Our target is a YbaK/aminoacyl-tRNA synthetase-associated domain-containing protein from unclassified Verrucomicrobiota.

Here is its sequence: MTCLERIEQYLKQQGVRYEVLHHARAFTAQRVAQAEHIPGKMQVKVVILRSGDQFCMAVLPAVAHVDVAAFSKVVGKPCKLATETEFKDLFPDSEIGAMPPLGSFYMLPIYADDLLEEDDQIAMQAGTHTESVRIAWDDYLRLERPTLAQISHRAYA

And here is the minibinder we start from: SNLFSDEDLDEYPLDFLSGPLYEKLKRGEPLTLEELEQVRTGFVMGGAPPDSPPMRKINEEIRKAKQ

This is the structural model for those sequences.
Amino acid sequence: MTCLERIEQYLKQQGVRYEVLHHARAFTAQRVAQAEHIPGKMQVKVVILRSGDQFCMAVLPAVAHVDVAAFSKVVGKPCKLATETEFKDLFPDSEIGAMPPLGSFYMLPIYADDLLEEDDQIAMQAGTHTESVRIAWDDYLRLERPTLAQISHRAYA
Amino acid sequence: SNLFSDEDLDEYPLDFLSGPLYEKLKRGEPLTLEELEQVRTGFVMGGAPPDSPPMRKINEEIRKAKQ
Repeated sequence: MTCLERIEQYLKQQGVRYEVLHHARAFTAQRVAQAEHIPGKMQVKVVILRSGDQFCMAVLPAVAHVDVAAFSKVVGKPCKLATETEFKDLFPDSEIGAMPPLGSFYMLPIYADDLLEEDDQIAMQAGTHTESVRIAWDDYLRLERPTLAQISHRAYA
Repeated sequence: SNLFSDEDLDEYPLDFLSGPLYEKLKRGEPLTLEELEQVRTGFVMGGAPPDSPPMRKINEEIRKAKQ
């Protein structure tokens, strides 16, 4: 079962409306948004952080960068970016950098940046660098129940 | 001098790196082994091929730091 097939099954079982977006191969969240012709603020970026042996999923807008110090304060313990060799086996259904923001799939806690609350919808990568899924932000919140906080460094010129 | 050219960073943006580490890199400051490994992950997540110029550069710096 592909990551996209798993996402579709999950969303259908939960009664969530969604749209699959097929786009040109793109490797960063901002370039994915460009390939989809959507605003970068609607495209989600997934960053994996760790504290000791525990991994966490940081979910933020493509236009933002994670603030590890802010993230650590929210978690309540020192965190750092995980390397791809440390986390790659957690996501066997996804290409590196194309993981969906679905902590329930991988038994990971999710911390989502509160800038995402400005969006009616979000787009998430769906396991490949050519496929994304768009859903309502309120549906994402209900399904994944992330901890909402300021975890990104805010905009800069 | 900077470890990565503007061309390298334009082709393989470090979108997944933290802001402070990105700024440290742009200033040309020495990076710790931990920071080097985070930069490497940033290139991998950004789709840099294993034999690309930035991957060769970062892997060499990691190798030096482990000695």

Every structure and binding outcome you will hear about is computed rather than measured.

Engineered into the starting binder, our first incumbent, the glutamate 11 to phenylalanine mutation is predicted to loosen binding. Glu11, in the binder's first helix, hydrogen bonds through its backbone to target Arg31, whereas the variant cannot be placed reliably. Phenylalanine has the same backbone, so perhaps what is missed is the negative charge near that arginine.

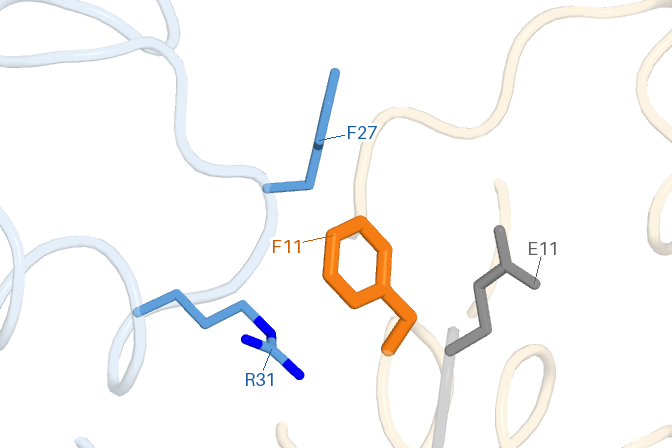
Glutamate 11 to phenylalanine near target Phe27 and Arg31, with the old side chain gray, the new one orange and target residues blue. These views use one predicted model apiece and draw its polar contacts as dashes; a bond that most other predictions lack is treated as absent in the text.

When glutamine 38 to histidine is introduced into the incumbent, modelled binding is weakened. Gln38, in the binder's third helix, rests against target Leu81. With histidine the pose becomes uncertain; a rigid ring may fit less well than a flexible amide side chain.

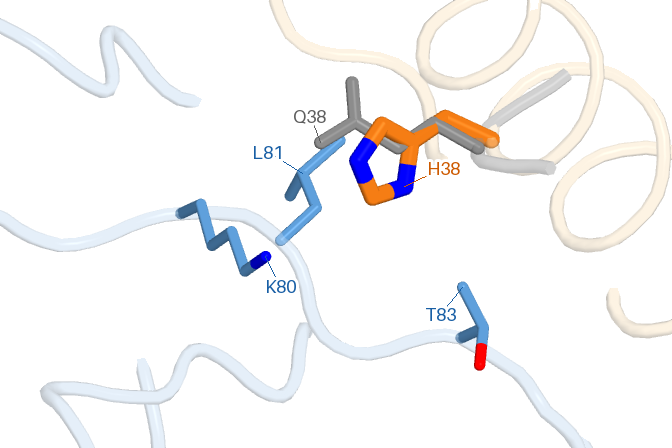
Glutamine 38 to histidine, with target Lys80, Leu81 and Thr83.

The next design combines arginine 40 to asparagine with methionine 45 to arginine, and its predicted binding trails the incumbent's by far. In the third helix, Arg40 forms a salt bridge with target Glu84 and Met45 lies against target Phe87. This design removes a charge from the bridge and adds one at a hydrophobic contact. No dependable pose emerges, and either change could be responsible.

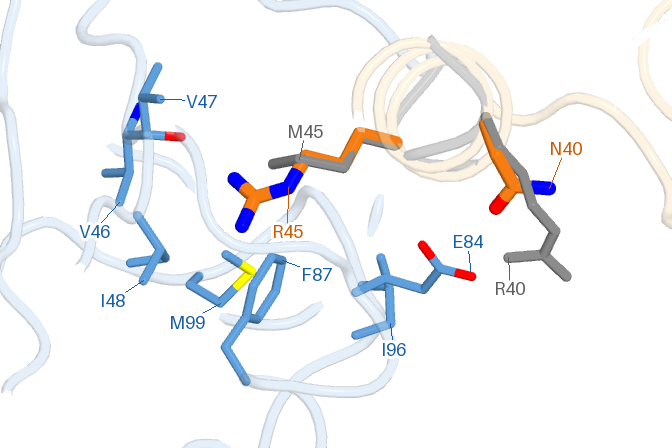
Arginine 40 to asparagine and methionine 45 to arginine, overlaid on the incumbent's pose near target Glu84, Phe87, Ile96 and Met99.

Engineered in together, glutamine 38 to asparagine and arginine 40 to valine loosen computed binding. Asparagine keeps the amide but has less reach toward target Leu81, and valine cannot pair with target Glu84. Both are plausible costs, though the placement is too uncertain to show new contacts.

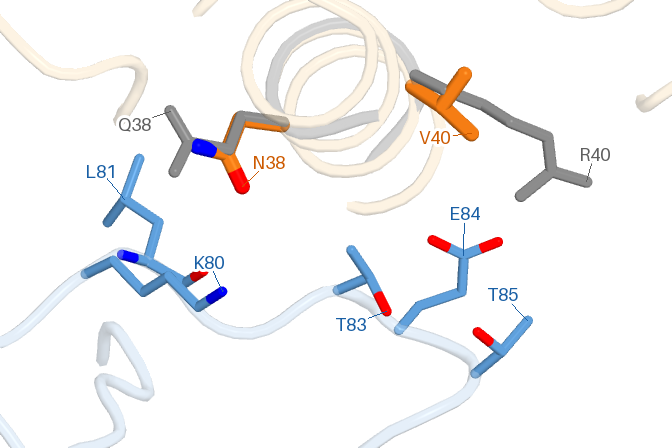
Glutamine 38 to asparagine and arginine 40 to valine, overlaid on the incumbent's pose near target Leu81 and Glu84.

When aspartate 15 to glycine is introduced, predicted binding is weakened. Asp15 sits in the loop after the binder's first helix, leaning on target Thr28 and hydrogen bonding through its backbone to target Lys45. The glycine design finds no convincing position. I would guess that losing the side chain both removes packing and makes the loop too flexible.

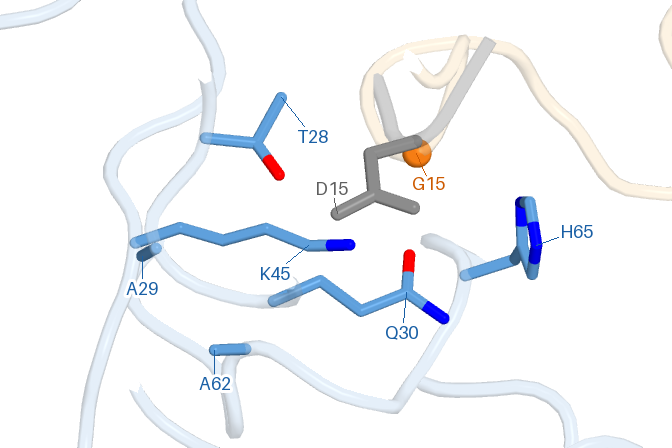
Aspartate 15 to glycine, with target Thr28, Gln30 and Lys45.

Now take serine 18 to glutamate with arginine 40 to asparagine. Modelled binding by this design falls behind the incumbent's. Ser18, in that same loop, only grazes target Val66, Val68 and Leu81, a hydrophobic patch that may not welcome a charge. The bridge to target Glu84 also loses its arginine, and without a trustworthy pose we cannot divide the blame.

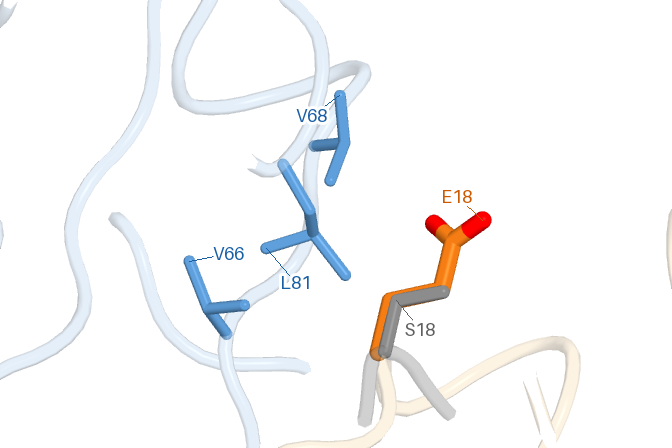
Serine 18 to glutamate, with target Val66, Val68 and Leu81.

Put into the incumbent, aspartate 15 to asparagine and glutamate 34 to tryptophan are expected to loosen binding. The first keeps the shape of the loop residue beside target Thr28 and Lys45 but removes its charge. The second replaces the third helix's salt bridge partner for target Lys80 with a bulky, neutral ring. The pose is unresolved, and neither mutation is isolated here.

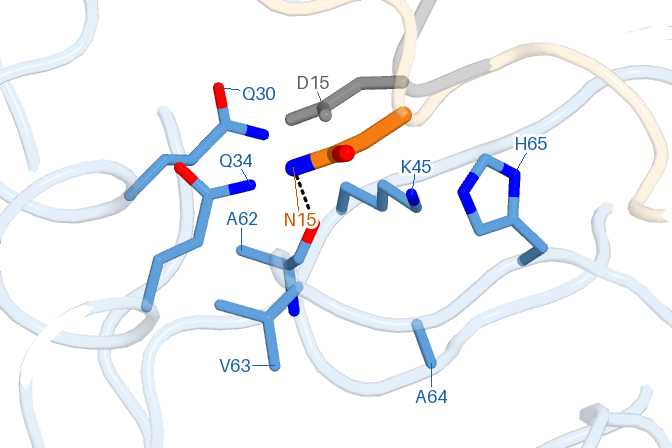
Aspartate 15 to asparagine, with target Gln30, Lys45 and His65.

When threonine 41 to glutamine goes in, computed binding weakens. Thr41, in the third helix, nestles against target Thr83 and Glu84 and hydrogen bonds to the backbone of Glu84. Glutamine gives no reliable placement. It can hydrogen bond too, but its polar group lies farther out, probably too far for such a close fit.

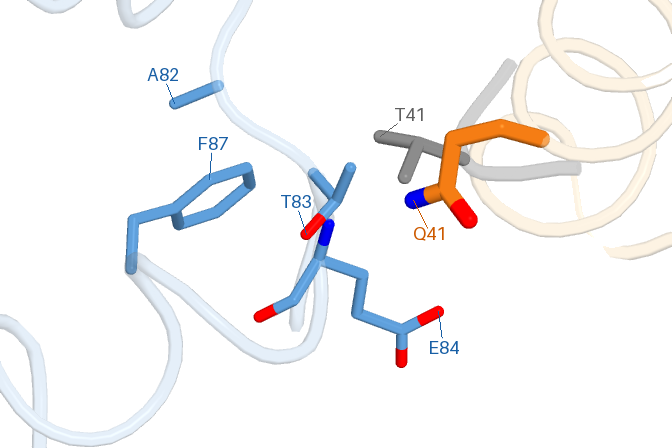
Threonine 41 to glutamine, with target Thr83, Glu84 and Phe87.

Predicted binding by the glutamate 37 to leucine design resembles the incumbent's. Glu37, in the third helix, merely brushes target Thr83, and leucine makes no lasting contact, so there seems little to lose. Elsewhere, binder Asp15 gains a hydrogen bond to the backbone of target Ala29 and binder Pro20 meets target His153, with no net benefit. We keep the incumbent.

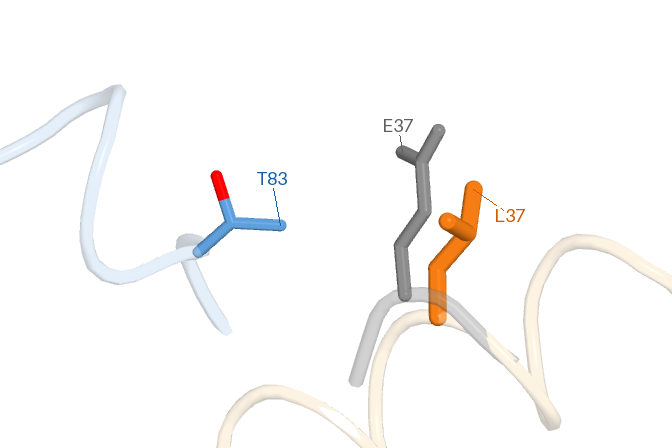
Glutamate 37 to leucine, with target Thr83.

Engineered in as a pair, aspartate 15 to glutamate and phenylalanine 16 to isoleucine sharply loosen modelled binding. Both original loop residues engage target Lys45, Asp15 through its backbone and Phe16 by lying against it. The variant has no credible pose. A longer acid might crowd the site, or a branched side chain might poorly replace the flat ring.

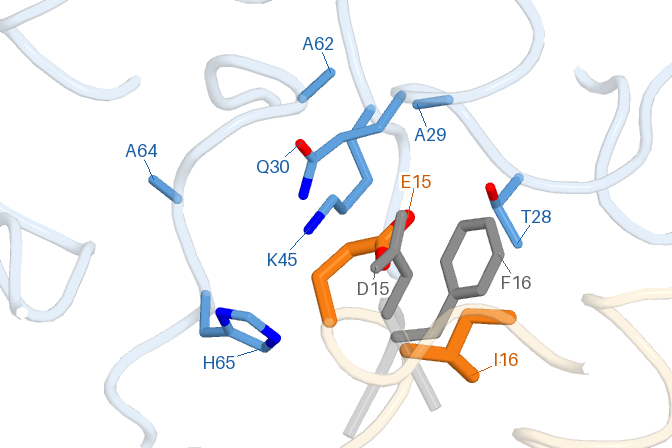
Aspartate 15 to glutamate and phenylalanine 16 to isoleucine, overlaid on the incumbent's pose near target Thr28 and Lys45.

When glutamate 34 to aspartate and glutamine 38 to arginine are introduced, predicted binding is greatly weakened. Aspartate keeps the charge but may fall short of target Lys80, while arginine brings a positive charge near that lysine, where glutamine touched target Leu81. These remain guesses, since the binder's position is no longer clear.

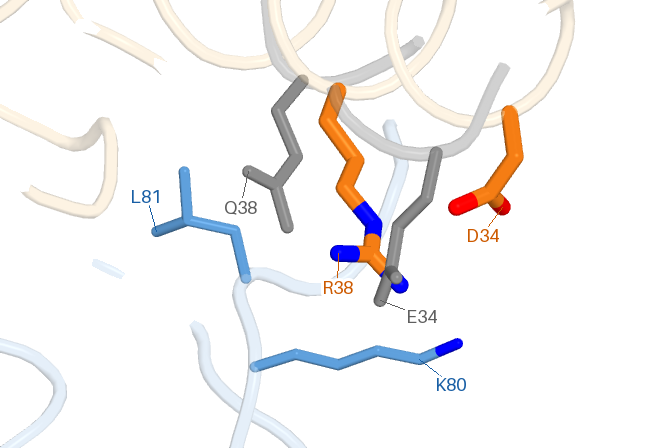
Glutamate 34 to aspartate and glutamine 38 to arginine, with target Lys80 and Leu81.

With leucine 14 to glutamine and methionine 45 to valine, computed binding lags far behind the incumbent's. Leu14, in the loop, has only a glancing contact with target His65, though it could also support the binder's own fold. Valine is hydrophobic but may be too short to reach target Phe87 as methionine does. No firm pose helps us choose between these explanations.

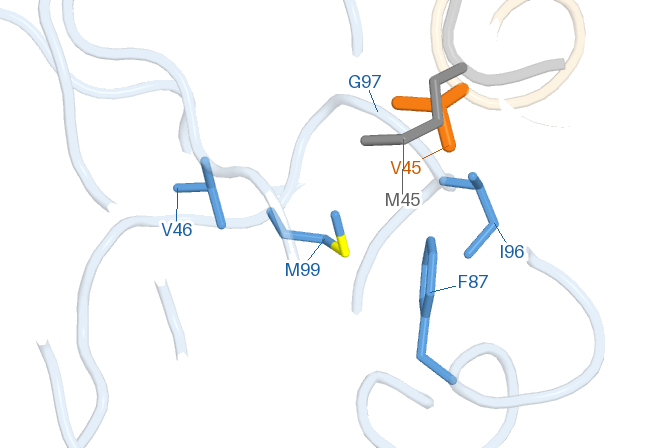
Methionine 45 to valine, with target Phe87, Ile96 and Met99.

Engineered into the incumbent, aspartate 15 to asparagine and glutamate 34 to lysine are predicted to loosen binding severely. The placement is again doubtful, but we have seen this asparagine before, with tryptophan at 34, and the loss was smaller. That suggests a like charge facing target Lys80 costs more than simply giving up the salt bridge.

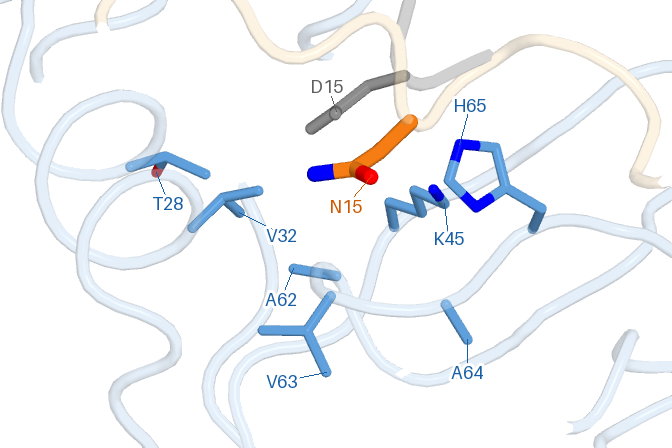
Aspartate 15 to asparagine, with target Thr28, Lys45 and His65.

When glycine 19 to glutamate and glutamate 23 to lysine are introduced, modelled binding is greatly improved. Both lie in the binder's second helix. Gly19 only skimmed target His65 and Val66, whereas Glu19 settles against target His153, and binder Gln38 gains a hydrogen bond to the backbone of target Leu81. Position 23 has no persistent target contact before or after, but Lys23 could steady the helix by pairing with Glu19 one turn away. We cannot credit either alone, and both go forward in the new incumbent.

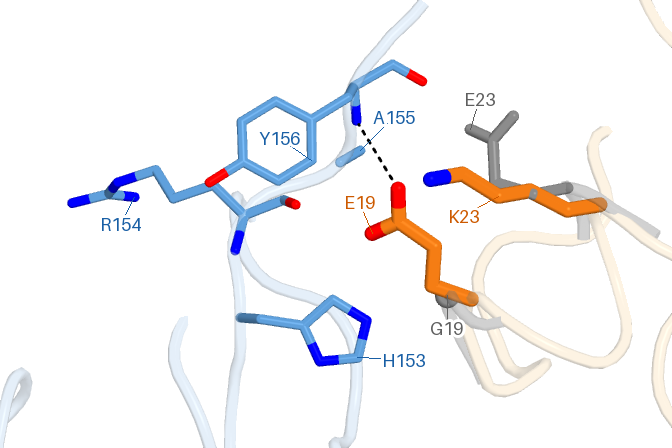
Glycine 19 to glutamate and glutamate 23 to lysine, with target His153, Arg154 and Tyr156.

Predicted binding by the arginine 40 to serine design trails that of this incumbent. Arg40 bridges to target Glu84, while the short, neutral serine makes no stable contact with the target. Here position 40 changes alone, so we have good reason to think the salt bridge matters.

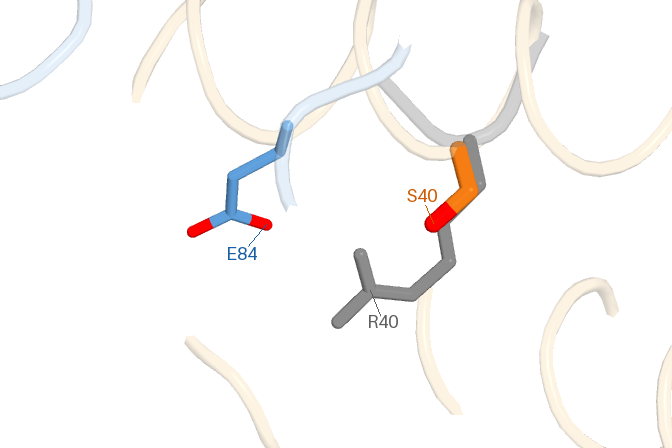
Arginine 40 to serine, with target Glu84.

Engineered in together, leucine 9 to lysine and aspartate 10 to tryptophan loosen computed binding drastically. In the first helix, Leu9 has no regular contact with the target, and Asp10 hydrogen bonds through its backbone to target Arg31. The variant cannot be placed with confidence. Making this helix less acidic near an arginine could hurt, as could disturbing its own packing.

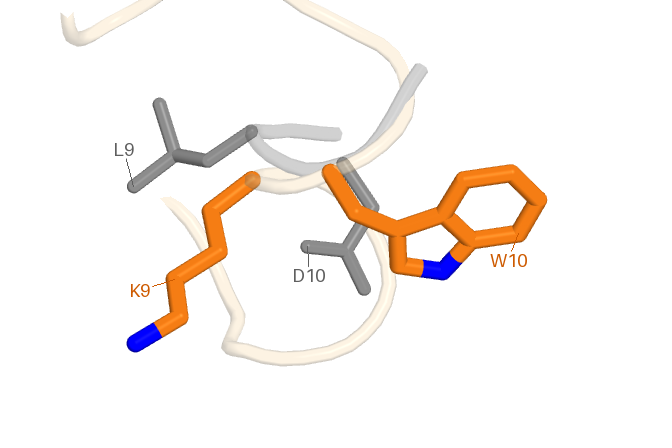
Leucine 9 to lysine and aspartate 10 to tryptophan, overlaid on the incumbent's pose, with no target residue close enough to draw.

When aspartate 10 to tryptophan is introduced with glutamate 19 to glutamine, predicted binding is weakened. Yet Trp10 keeps the backbone bond to target Arg31, and Gln19 still rests on target His153. Binder Val44 and Met45 even gain contact with target Ile96, and Met45 with target Met99. The contacts do not explain the loss, although removing negative charge may contribute.

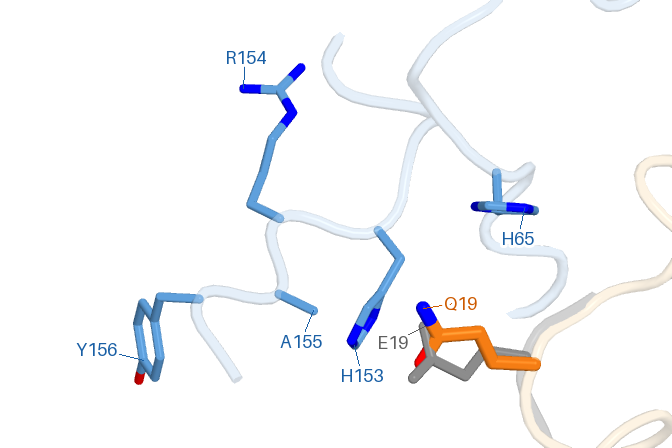
Glutamate 19 to glutamine, with target His65, His153 and Arg154.

Modelled binding by the proline 20 to serine design surpasses the incumbent's. Pro20, in the second helix, just brushes target His153, and serine holds no steady contact of its own. The gains appear next door: binder Ser18 now sits against target Val66, and binder Glu19 forms a backbone-to-backbone hydrogen bond with that valine. Proline constrains the residue before it, so its removal plausibly lets this stretch settle onto the target. This design becomes the incumbent.

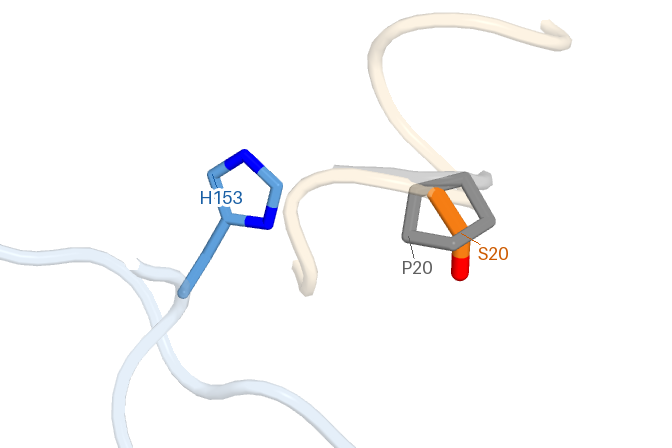
Proline 20 to serine, with target His153.

Engineered into that incumbent on its own, aspartate 15 to asparagine preserves predicted binding. Asn15 retains the backbone bond to target Lys45 but not the contact with target Thr28. Binder Leu17 gains a backbone hydrogen bond to target His65, binder Tyr22 meets that histidine, and binder Ser18 touches target Leu81. Meanwhile, binder Asp10, Glu11 and Pro13 all let go of target Arg31. It looks like an even trade, and the incumbent stays.

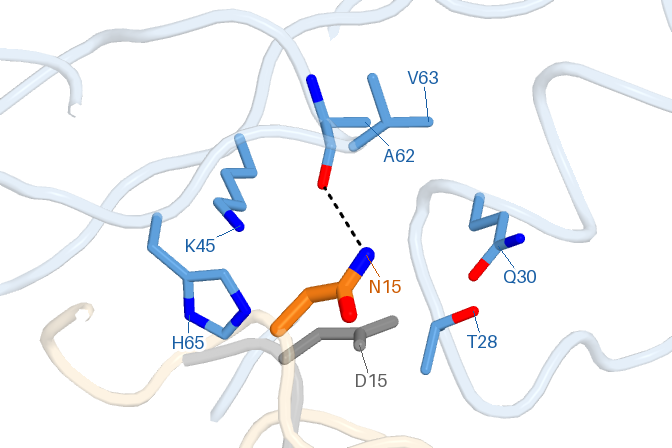
Aspartate 15 to asparagine, with target Thr28, Lys45 and His65.

So our best design carries glycine 19 to glutamate, glutamate 23 to lysine and proline 20 to serine. Its interface is modelled with confidence, and its predicted binding is far better than at the start.

Here is its sequence: SNLFSDEDLDEYPLDFLSESLYKKLKRGEPLTLEELEQVRTGFVMGGAPPDSPPMRKINEEIRKAKQ

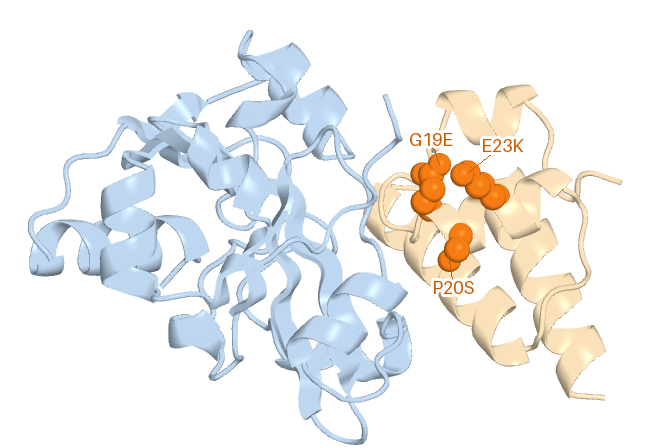
The final complex, with the target pale blue, the binder pale orange and the side chains that differ from the start as orange spheres.

What, then, does this target want? Along the binder's third helix, the predictions favor complementary charges: Arg40 for target Glu84 and, on the evidence of paired mutations, Glu34 for target Lys80. They favor a flexible Gln38 at target Leu81 and a compact Thr41 bonding to the backbone of target Glu84. Val44 and Met45 supply hydrophobic contact at target Ile96 and Phe87, though neither is tested alone.

Toward the other end, the predictions favor keeping binder Asp10 and Glu11 acidic near target Arg31, with aspartate or asparagine at 15 and Phe16 beside target Lys45. They favor a small Ser18 against target Val66, Glu19 against target His153 with Lys23 a turn along, and serine over proline at 20, which seems to let the backbone bond to Val66.

And what should you avoid? The predictions argue against a positive charge facing target Lys80, a short neutral residue at binder position 40, glycine at 15, and phenylalanine at 11, histidine at 38 or glutamine at 41. Designs that replace Met45 also fare badly in the models, so they favor leaving that long hydrophobic side chain in place.